# Mutating a nanobody against putative ripening-related protein 6

The target was putative ripening-related protein 6: MTVNGFQRGESGGGPSECDGRYHDDRLMLAALSTGWYAGGSRCLRMIRVTSTQTGRSVLAQVVDEWDSRRGCRDNIVDTSTAVWAALGLDTNVGEVPVSWSDA

The binder began as this nanobody, numbered sequentially along its chain: QVQLVESGGGLVQPRGSLRLSCAASGFTFDEYIMSWYRQAPGKEREMVSTISSSGSVTNYSDSVKGRFTISRDNAKNTVYLHMNSLKPEDTAVYYCNANTDLDIPWGQGTQVTVSS

The predicted pose of the binder on its target:
Amino acid sequence: MTVNGFQRGESGGGPSECDGRYHDDRLMLAALSTGWYAGGSRCLRMIRVTSTQTGRSVLAQVVDEWDSRRGCRDNIVDTSTAVWAALGLDTNVGEVPVSWSDA
Amino acid sequence: QVQLVESGGGLVQPRGSLRLSCAASGFTFDEYIMSWYRQAPGKEREMVSTISSSGSVTNYSDSVKGRFTISRDNAKNTVYLHMNSLKPEDTAVYYCNANTDLDIPWGQGTQVTVSS
Repeated sequence: MTVNGFQRGESGGGPSECDGRYHDDRLMLAALSTGWYAGGSRCLRMIRVTSTQTGRSVLAQVVDEWDSRRGCRDNIVDTSTAVWAALGLDTNVGEVPVSWSDA
Repeated sequence: QVQLVESGGGLVQPRGSLRLSCAASGFTFDEYIMSWYRQAPGKEREMVSTISSSGSVTNYSDSVKGRFTISRDNAKNTVYLHMNSLKPEDTAVYYCNANTDLDIPWGQGTQVTVSS
């Protein structure tokens, strides 16, 4: 899991792929690698993200694609700072292992 | 105060139809993605449908796809679930909610019962 900015001018770049909008980073948001994004079939659906480090689980809403076909990795859940905080994780770590499932 | 109030449930025959409503107050409704959930006895709450803040993008669980339609009216702060071709397995309490934070309380829900 990596951290993403979903707002205009942040690390996520342009508007979210699912709905063409920027979103507030205080919301529980996720972007999925292309294979998991599944051509938009997961758009606006909830996924359960589980930290292997803290044992906590939270729900996050899929709003964007992490485009694996443009050089991005194919195994990334890229989430808002709100998801990191709710899992009890420090975004300064940059990347942490998680599991996720459809919710 | 933030409030979500579900209504429109009832007892229906198989292959019947219902329209559920969710009236929202106390927050800026047109800024948020809205979702319908259901919980059957002895099961976990599951998402059945979701709709973008503008209403332009929708999604459905596989179990309801093609039978249920989500819509919203931002002028009335209301989200709807039109349910067609109802089946006994659709029997549940239906709830609406939004991805705003963890502090939005779940409403009482509205009971949908499809007779077998």

Every structure and binding outcome here came from a prediction model, and nothing was measured in an assay.

## Trial 1: S52Q

We begin in CDR2, where S52Q sharply decreased predicted affinity. The serine had only grazed target L44, and with glutamine the nanobody could not be placed with confidence. A residue that makes little contact may still have little room around it, so the longer side chain may not have fitted.

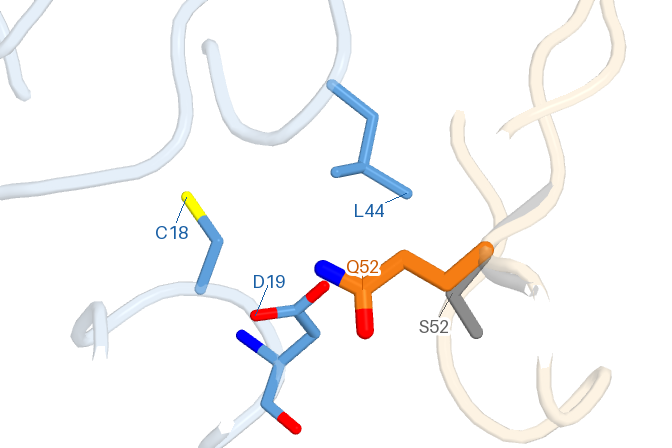
S52Q laid onto the earlier design's pose, with the old side chain in gray, the new one in orange and target C18, D19 and L44 in blue. In every panel, a dashed line is a polar contact in that particular model; the discussion ignores those that don't recur across predictions.

## Trial 2: S52T

S52T, at the same position, was far inferior to the starting design by the score. Threonine keeps the hydroxyl and adds just a methyl group, yet no reliable pose emerged. Together with glutamine, this suggested that the space beside target L44 tolerated neither extra length nor a branch.

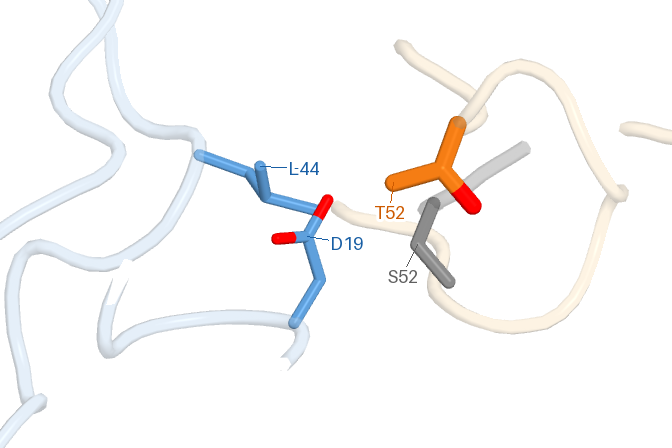
S52T beside target D19 and L44.

## Trial 3: S53D

One residue along, S53D left predicted affinity essentially unchanged. Serine had hydrogen-bonded to target R21. Aspartate lay against that arginine and formed a salt bridge with it, while the backbone of binder Y60 gained a hydrogen bond to target R45. But the new negative charge also sat close to target D19, and repulsion may have cancelled the gains. The serine stayed.

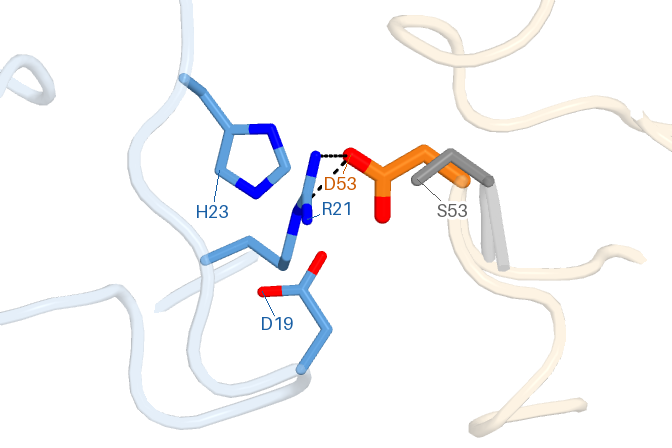
S53D with target D19, R21 and H23.

## Trial 4: S35Y

In CDR1, S35Y brought a large decrease in predicted affinity. The serine had made only glancing contact with target Q61, and the tyrosine variant had no dependable pose. An aromatic ring was plausibly too much bulk for this spot.

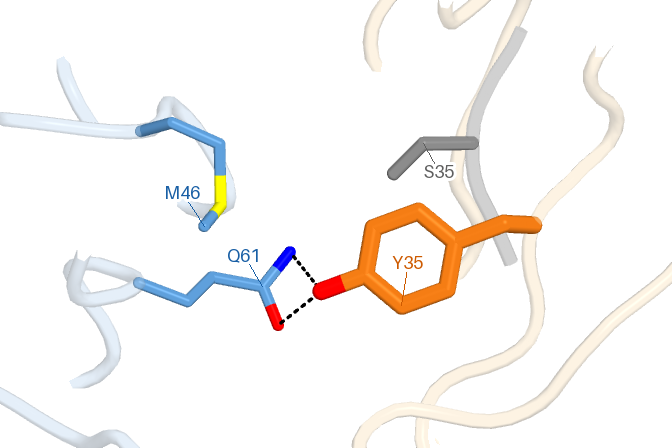
S35Y near target M46 and Q61.

## Trial 5: S35K

With S35K, the design was far inferior by the score. The serine's light touch on target Q61 again gave way to an uncertain placement. Lysine is flexible and charged, whereas tyrosine is stiff and neutral, so their greater size was the simplest shared explanation.

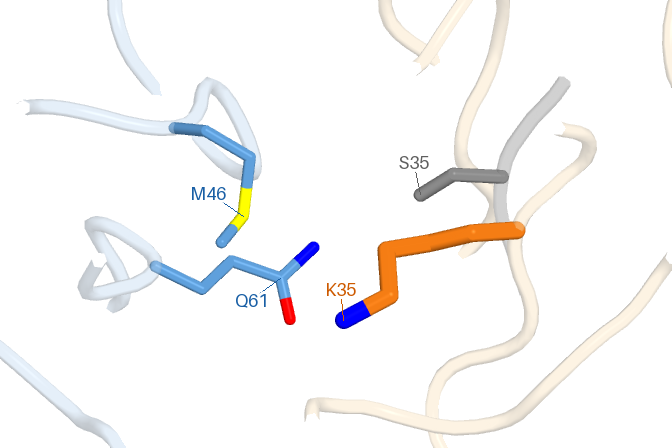
S35K near target M46 and Q61.

## Trial 6: Y32M

Predicted affinity decreased with Y32M, also in CDR1. Tyrosine had rested against target L27, and the methionine variant could not be positioned reliably. Methionine is hydrophobic but has neither the ring nor the hydroxyl, so hydrophobicity alone seemed insufficient here.

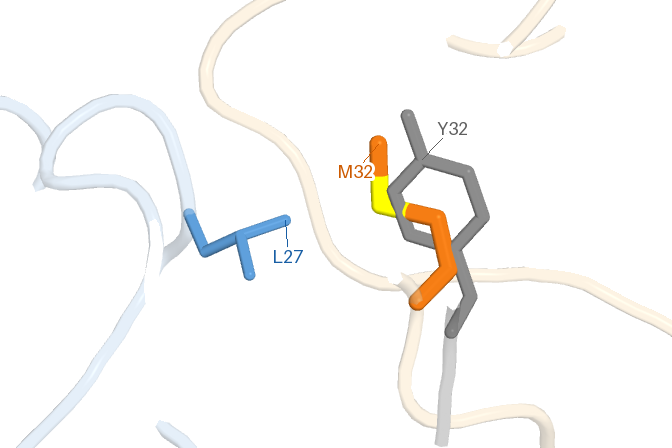
Y32M next to target L27.

## Trial 7: T50N

Back in CDR2, T50N proved inferior by the score. Threonine had packed against target L44 and hydrogen-bonded to both its backbone and target Q61. Asparagine can make hydrogen bonds too, but its polar atoms sit farther out and it lacks the methyl group. That geometry may have been a poorer match, though there was no trustworthy pose to check.

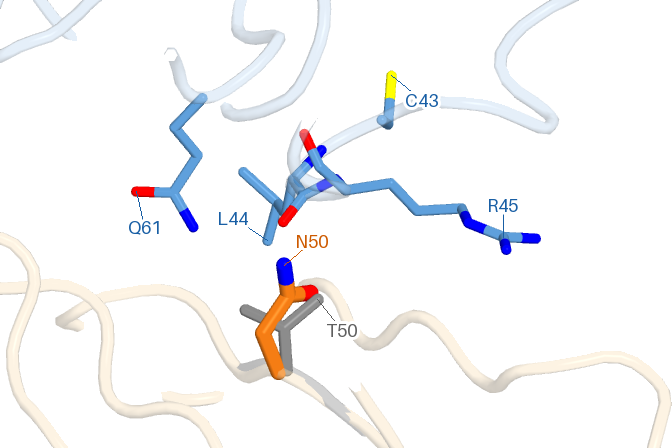
T50N laid onto the earlier design's pose, with target C43, L44, R45 and Q61.

## Trial 8: N59L

N59L, in CDR2, decreased predicted affinity steeply. The asparagine had hydrogen-bonded to the backbone of target S41 and C43 while leaning on target R45. Leucine is similar in size, but its side chain cannot make those bonds. The variant found no convincing pose, perhaps because it offered only hydrocarbon to polar backbone groups.

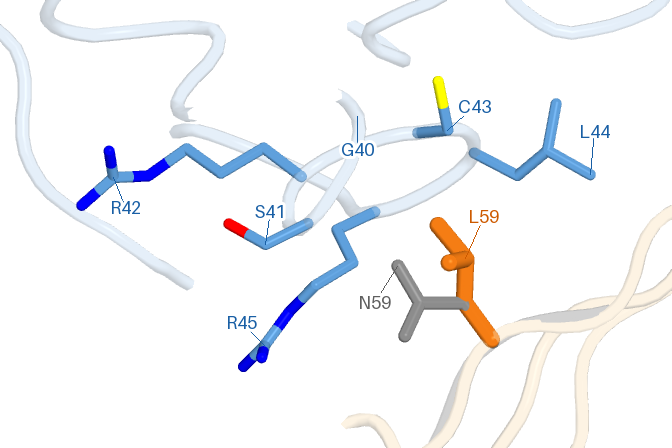
N59L laid onto the earlier design's pose, along target residues G40 to R45.

## Trial 9: V57W

By the score, V57W was far inferior to the working design, which was still the starting sequence. This CDR2 valine had nestled against target D19 and L44. With tryptophan the placement became uncertain, possibly because the double ring overfilled a space suited to a compact side chain.

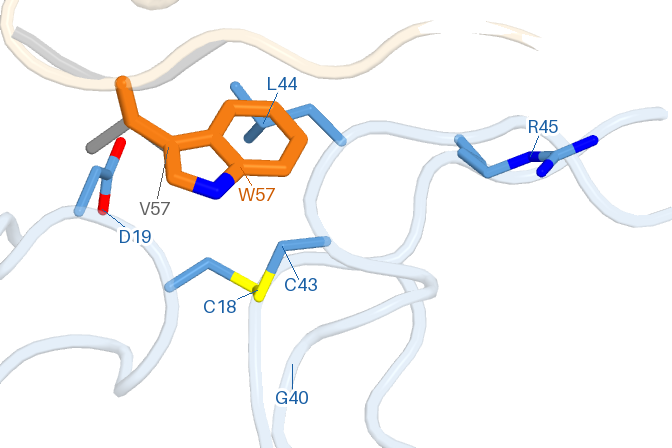
V57W laid onto the earlier design's pose, among target residues including D19, C43 and L44.

## Trial 10: N99M

In CDR3, N99M increased predicted affinity. Asparagine had touched target M28 and Q61, hydrogen-bonding to the backbone of the first and to the second. Methionine gave up those contacts and packed against target M46. Elsewhere, binder Y32 gained a hydrogen bond to target R26, the backbone of binder Y60 gained one to target R45, and binder T50 lost its bond to the target L44 backbone.

The hydrophobic contact and these adjustments apparently outweighed the lost hydrogen bonds. N99M was carried into the working design.

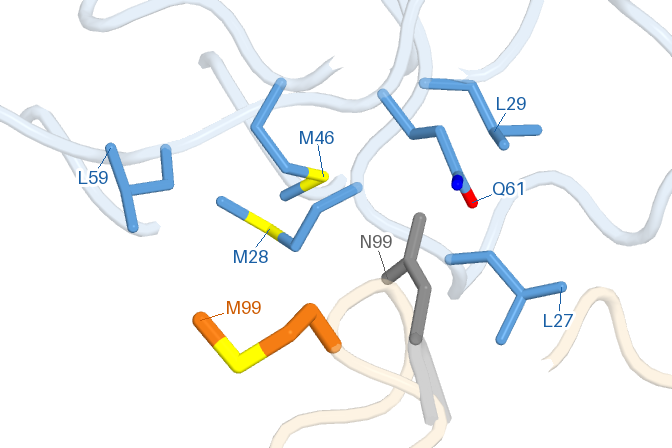
N99M among target residues including M28, M46, L59 and Q61.

## Trial 11: Y32F

Against this new working design, Y32F was far inferior by the score. Removing the hydroxyl removed the hydrogen bond to target R26, and the ring settled on target L27 instead. Binder D101 also lost its salt bridge to target R26. The hydroxyl may therefore have held that arginine where CDR1 and CDR3 could both engage it. Notice that the methionine tried earlier lacked this group too.

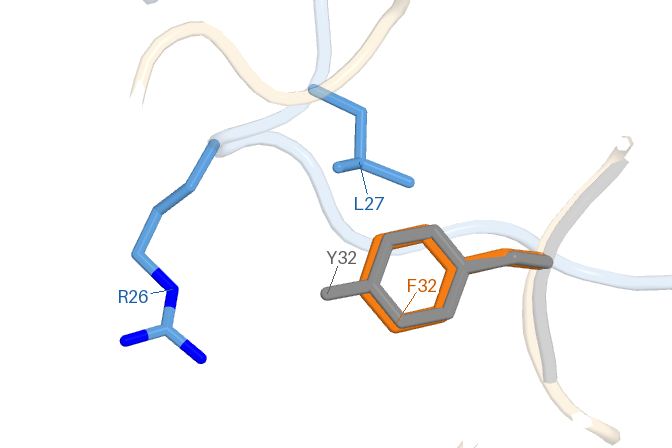
Y32F with target R26 and L27.

## Trial 12: M99W

M99W decreased predicted affinity. Tryptophan kept the methionine's contact with target M46 and reached target L59 as well, so the contacts alone did not explain the result. Perhaps a flexible hydrophobic chain adapted to this patch better than either a rigid ring or the original polar asparagine.

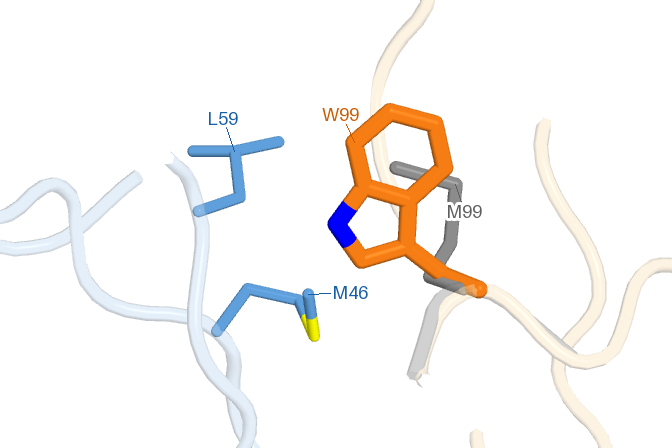
M99W beside target M46 and L59.

## Trial 13: N59E

The N59E variant came out inferior by the score. Glutamate formed a salt bridge with target R45, but the hydrogen bonds to the backbone of target S41 and C43 disappeared, and binder I33 lost contact with target L44. Like leucine, a charged glutamate side chain cannot donate a hydrogen bond. Both trials pointed to the asparagine's amide as the feature that mattered.

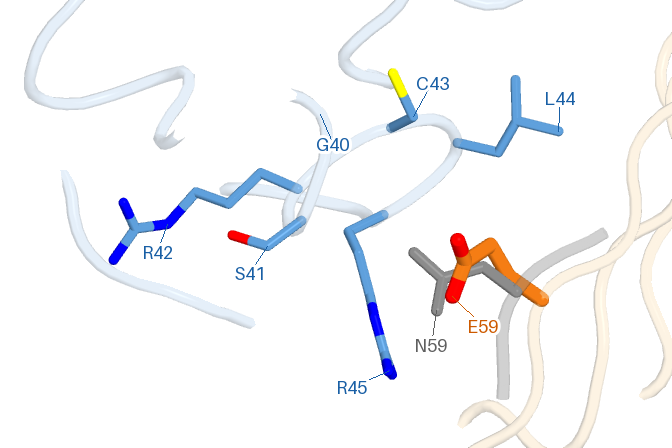
N59E along target residues G40 to R45.

## Trial 14: S54D

Predicted affinity held about level with S54D in CDR2. Neither serine nor aspartate made a lasting contact with the target, which probably explained the tolerance. Binder T50 regained its hydrogen bond to the target L44 backbone without evident benefit, and the mutation was not kept.

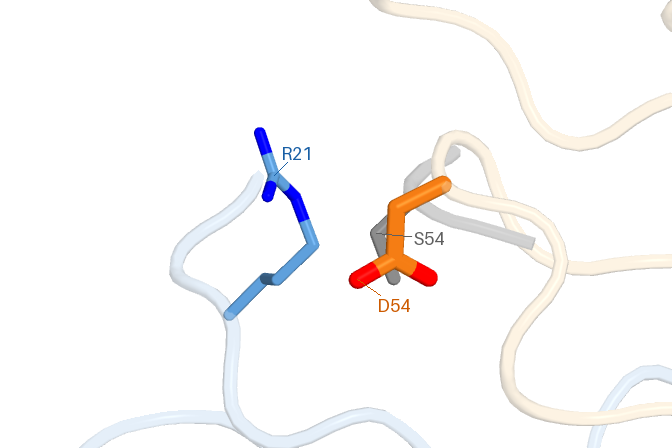
S54D shown with target R21.

## Trial 15: S53W

Next door, S53W led to a decrease in predicted affinity. Tryptophan lay against target R21 and H23, replacing the serine's hydrogen bond to that arginine. Recall that aspartate had kept a polar link to it and broken even. A polar partner for target R21 seemed more useful than added contact surface.

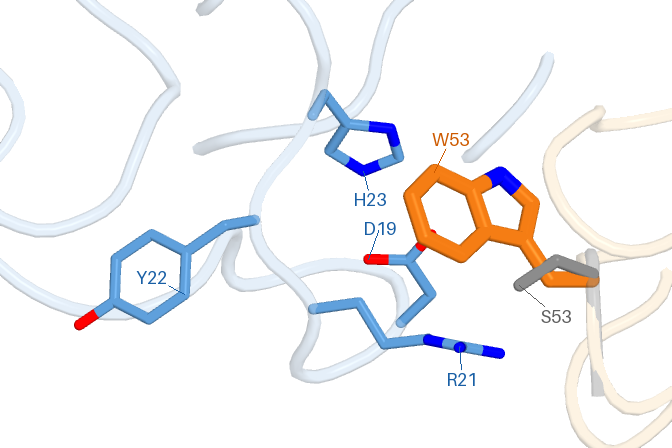
S53W with target D19, R21, Y22 and H23.

## Trial 16: T100Y

T100Y, in CDR3, was superior to the working design by the score. Threonine had packed against target L27, L29 and Q61, with a backbone-to-backbone hydrogen bond to target M28. Tyrosine preserved all of that and added packing against target M28. Meanwhile, binder M99 shifted from target M46 to target L59, and binder T50 recovered its bond to the target L44 backbone.

The ring probably covered this largely hydrophobic stretch more fully while leaving the backbone pairing intact. T100Y joined N99M in the working design.

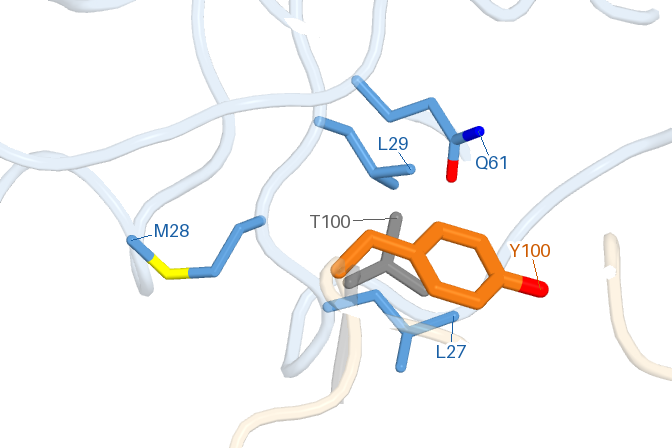
T100Y with target L27, M28, L29 and Q61.

## Trial 17: L102V

A large decrease in predicted affinity followed L102V, farther along CDR3. Leucine had rested on target M28, whereas valine made no consistent target contact, and binder M99 also came away from target L59. Valine is only one carbon smaller, but that reach may have helped seat the surrounding loop.

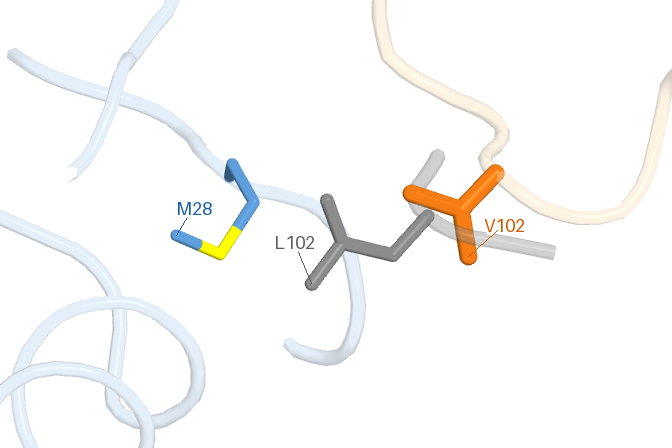
L102V shown with target M28.

## Trial 18: I33S

I33S, in CDR1, was inferior by the score. Isoleucine had packed against target L44 and Q61, while serine offered just a hydrogen bond to the latter. Binder M99 regained contact with target M46, but binder T50 lost its bond to the target L44 backbone and binder Y100 lost touch with target L29. The isoleucine's bulk appeared to support contacts in both other loops.

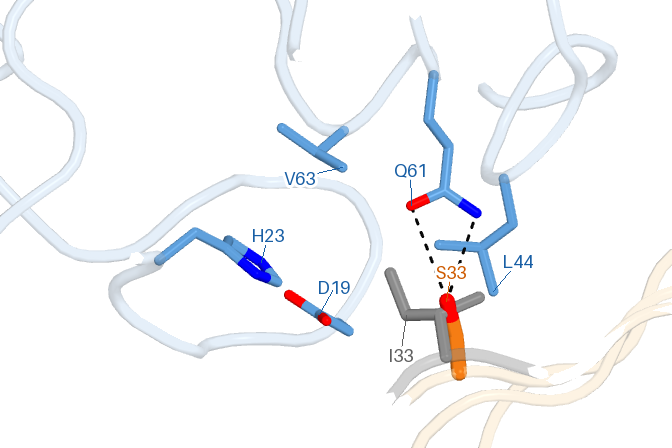
I33S among target residues including L44, Q61 and V63.

## The design with N99M/T100Y

The best design overall carried N99M/T100Y. It was far superior to the start by the score, and its interface was predicted with moderate confidence.

Its sequence was: QVQLVESGGGLVQPRGSLRLSCAASGFTFDEYIMSWYRQAPGKEREMVSTISSSGSVTNYSDSVKGRFTISRDNAKNTVYLHMNSLKPEDTAVYYCNAMYDLDIPWGQGTQVTVSS

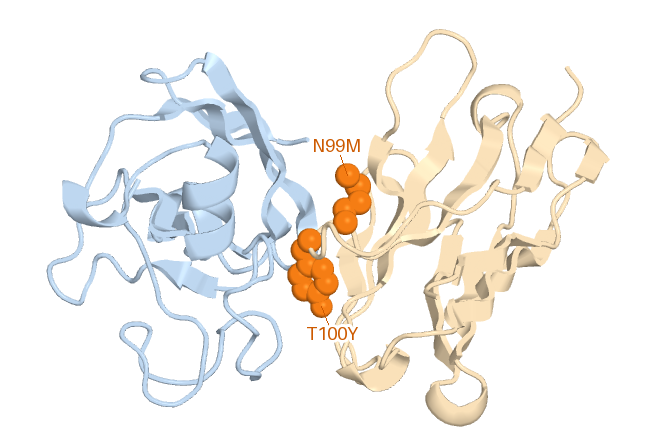
The whole final complex, with the target in pale blue, the binder in pale orange and the N99M/T100Y side chains as orange spheres.

## What the predictions favored

So what did this target want from a binder? In CDR3, the predictions favored hydrophobic side chains with enough reach. That meant methionine at binder position 99 against target L59, tyrosine at 100 across target L27, M28, L29 and Q61, and leucine at 102 on target M28. Tryptophan at 99 and valine at 102 were disfavored, so shape appeared to count as well.

Around that packing, they favored specific polar partners. Binder Y32 and D101 engaged target R26 through a hydroxyl and a carboxylate, binder S53 hydrogen-bonded to target R21, and the amide of binder N59 met the backbone of target S41 and C43. Target L44 was best served by the branched side chains of binder I33, T50 and V57. Framework M47 and the Y60 backbone of the binder contacted target R45, although these two positions, like D101, were never varied.

The predictions argued against enlarging binder S35 or S52, putting tryptophan at 53 or 57, shrinking I33 or removing the Y32 hydroxyl. They also gave no reward for a new salt bridge that displaced hydrogen bonds to the target backbone or brought like charges together.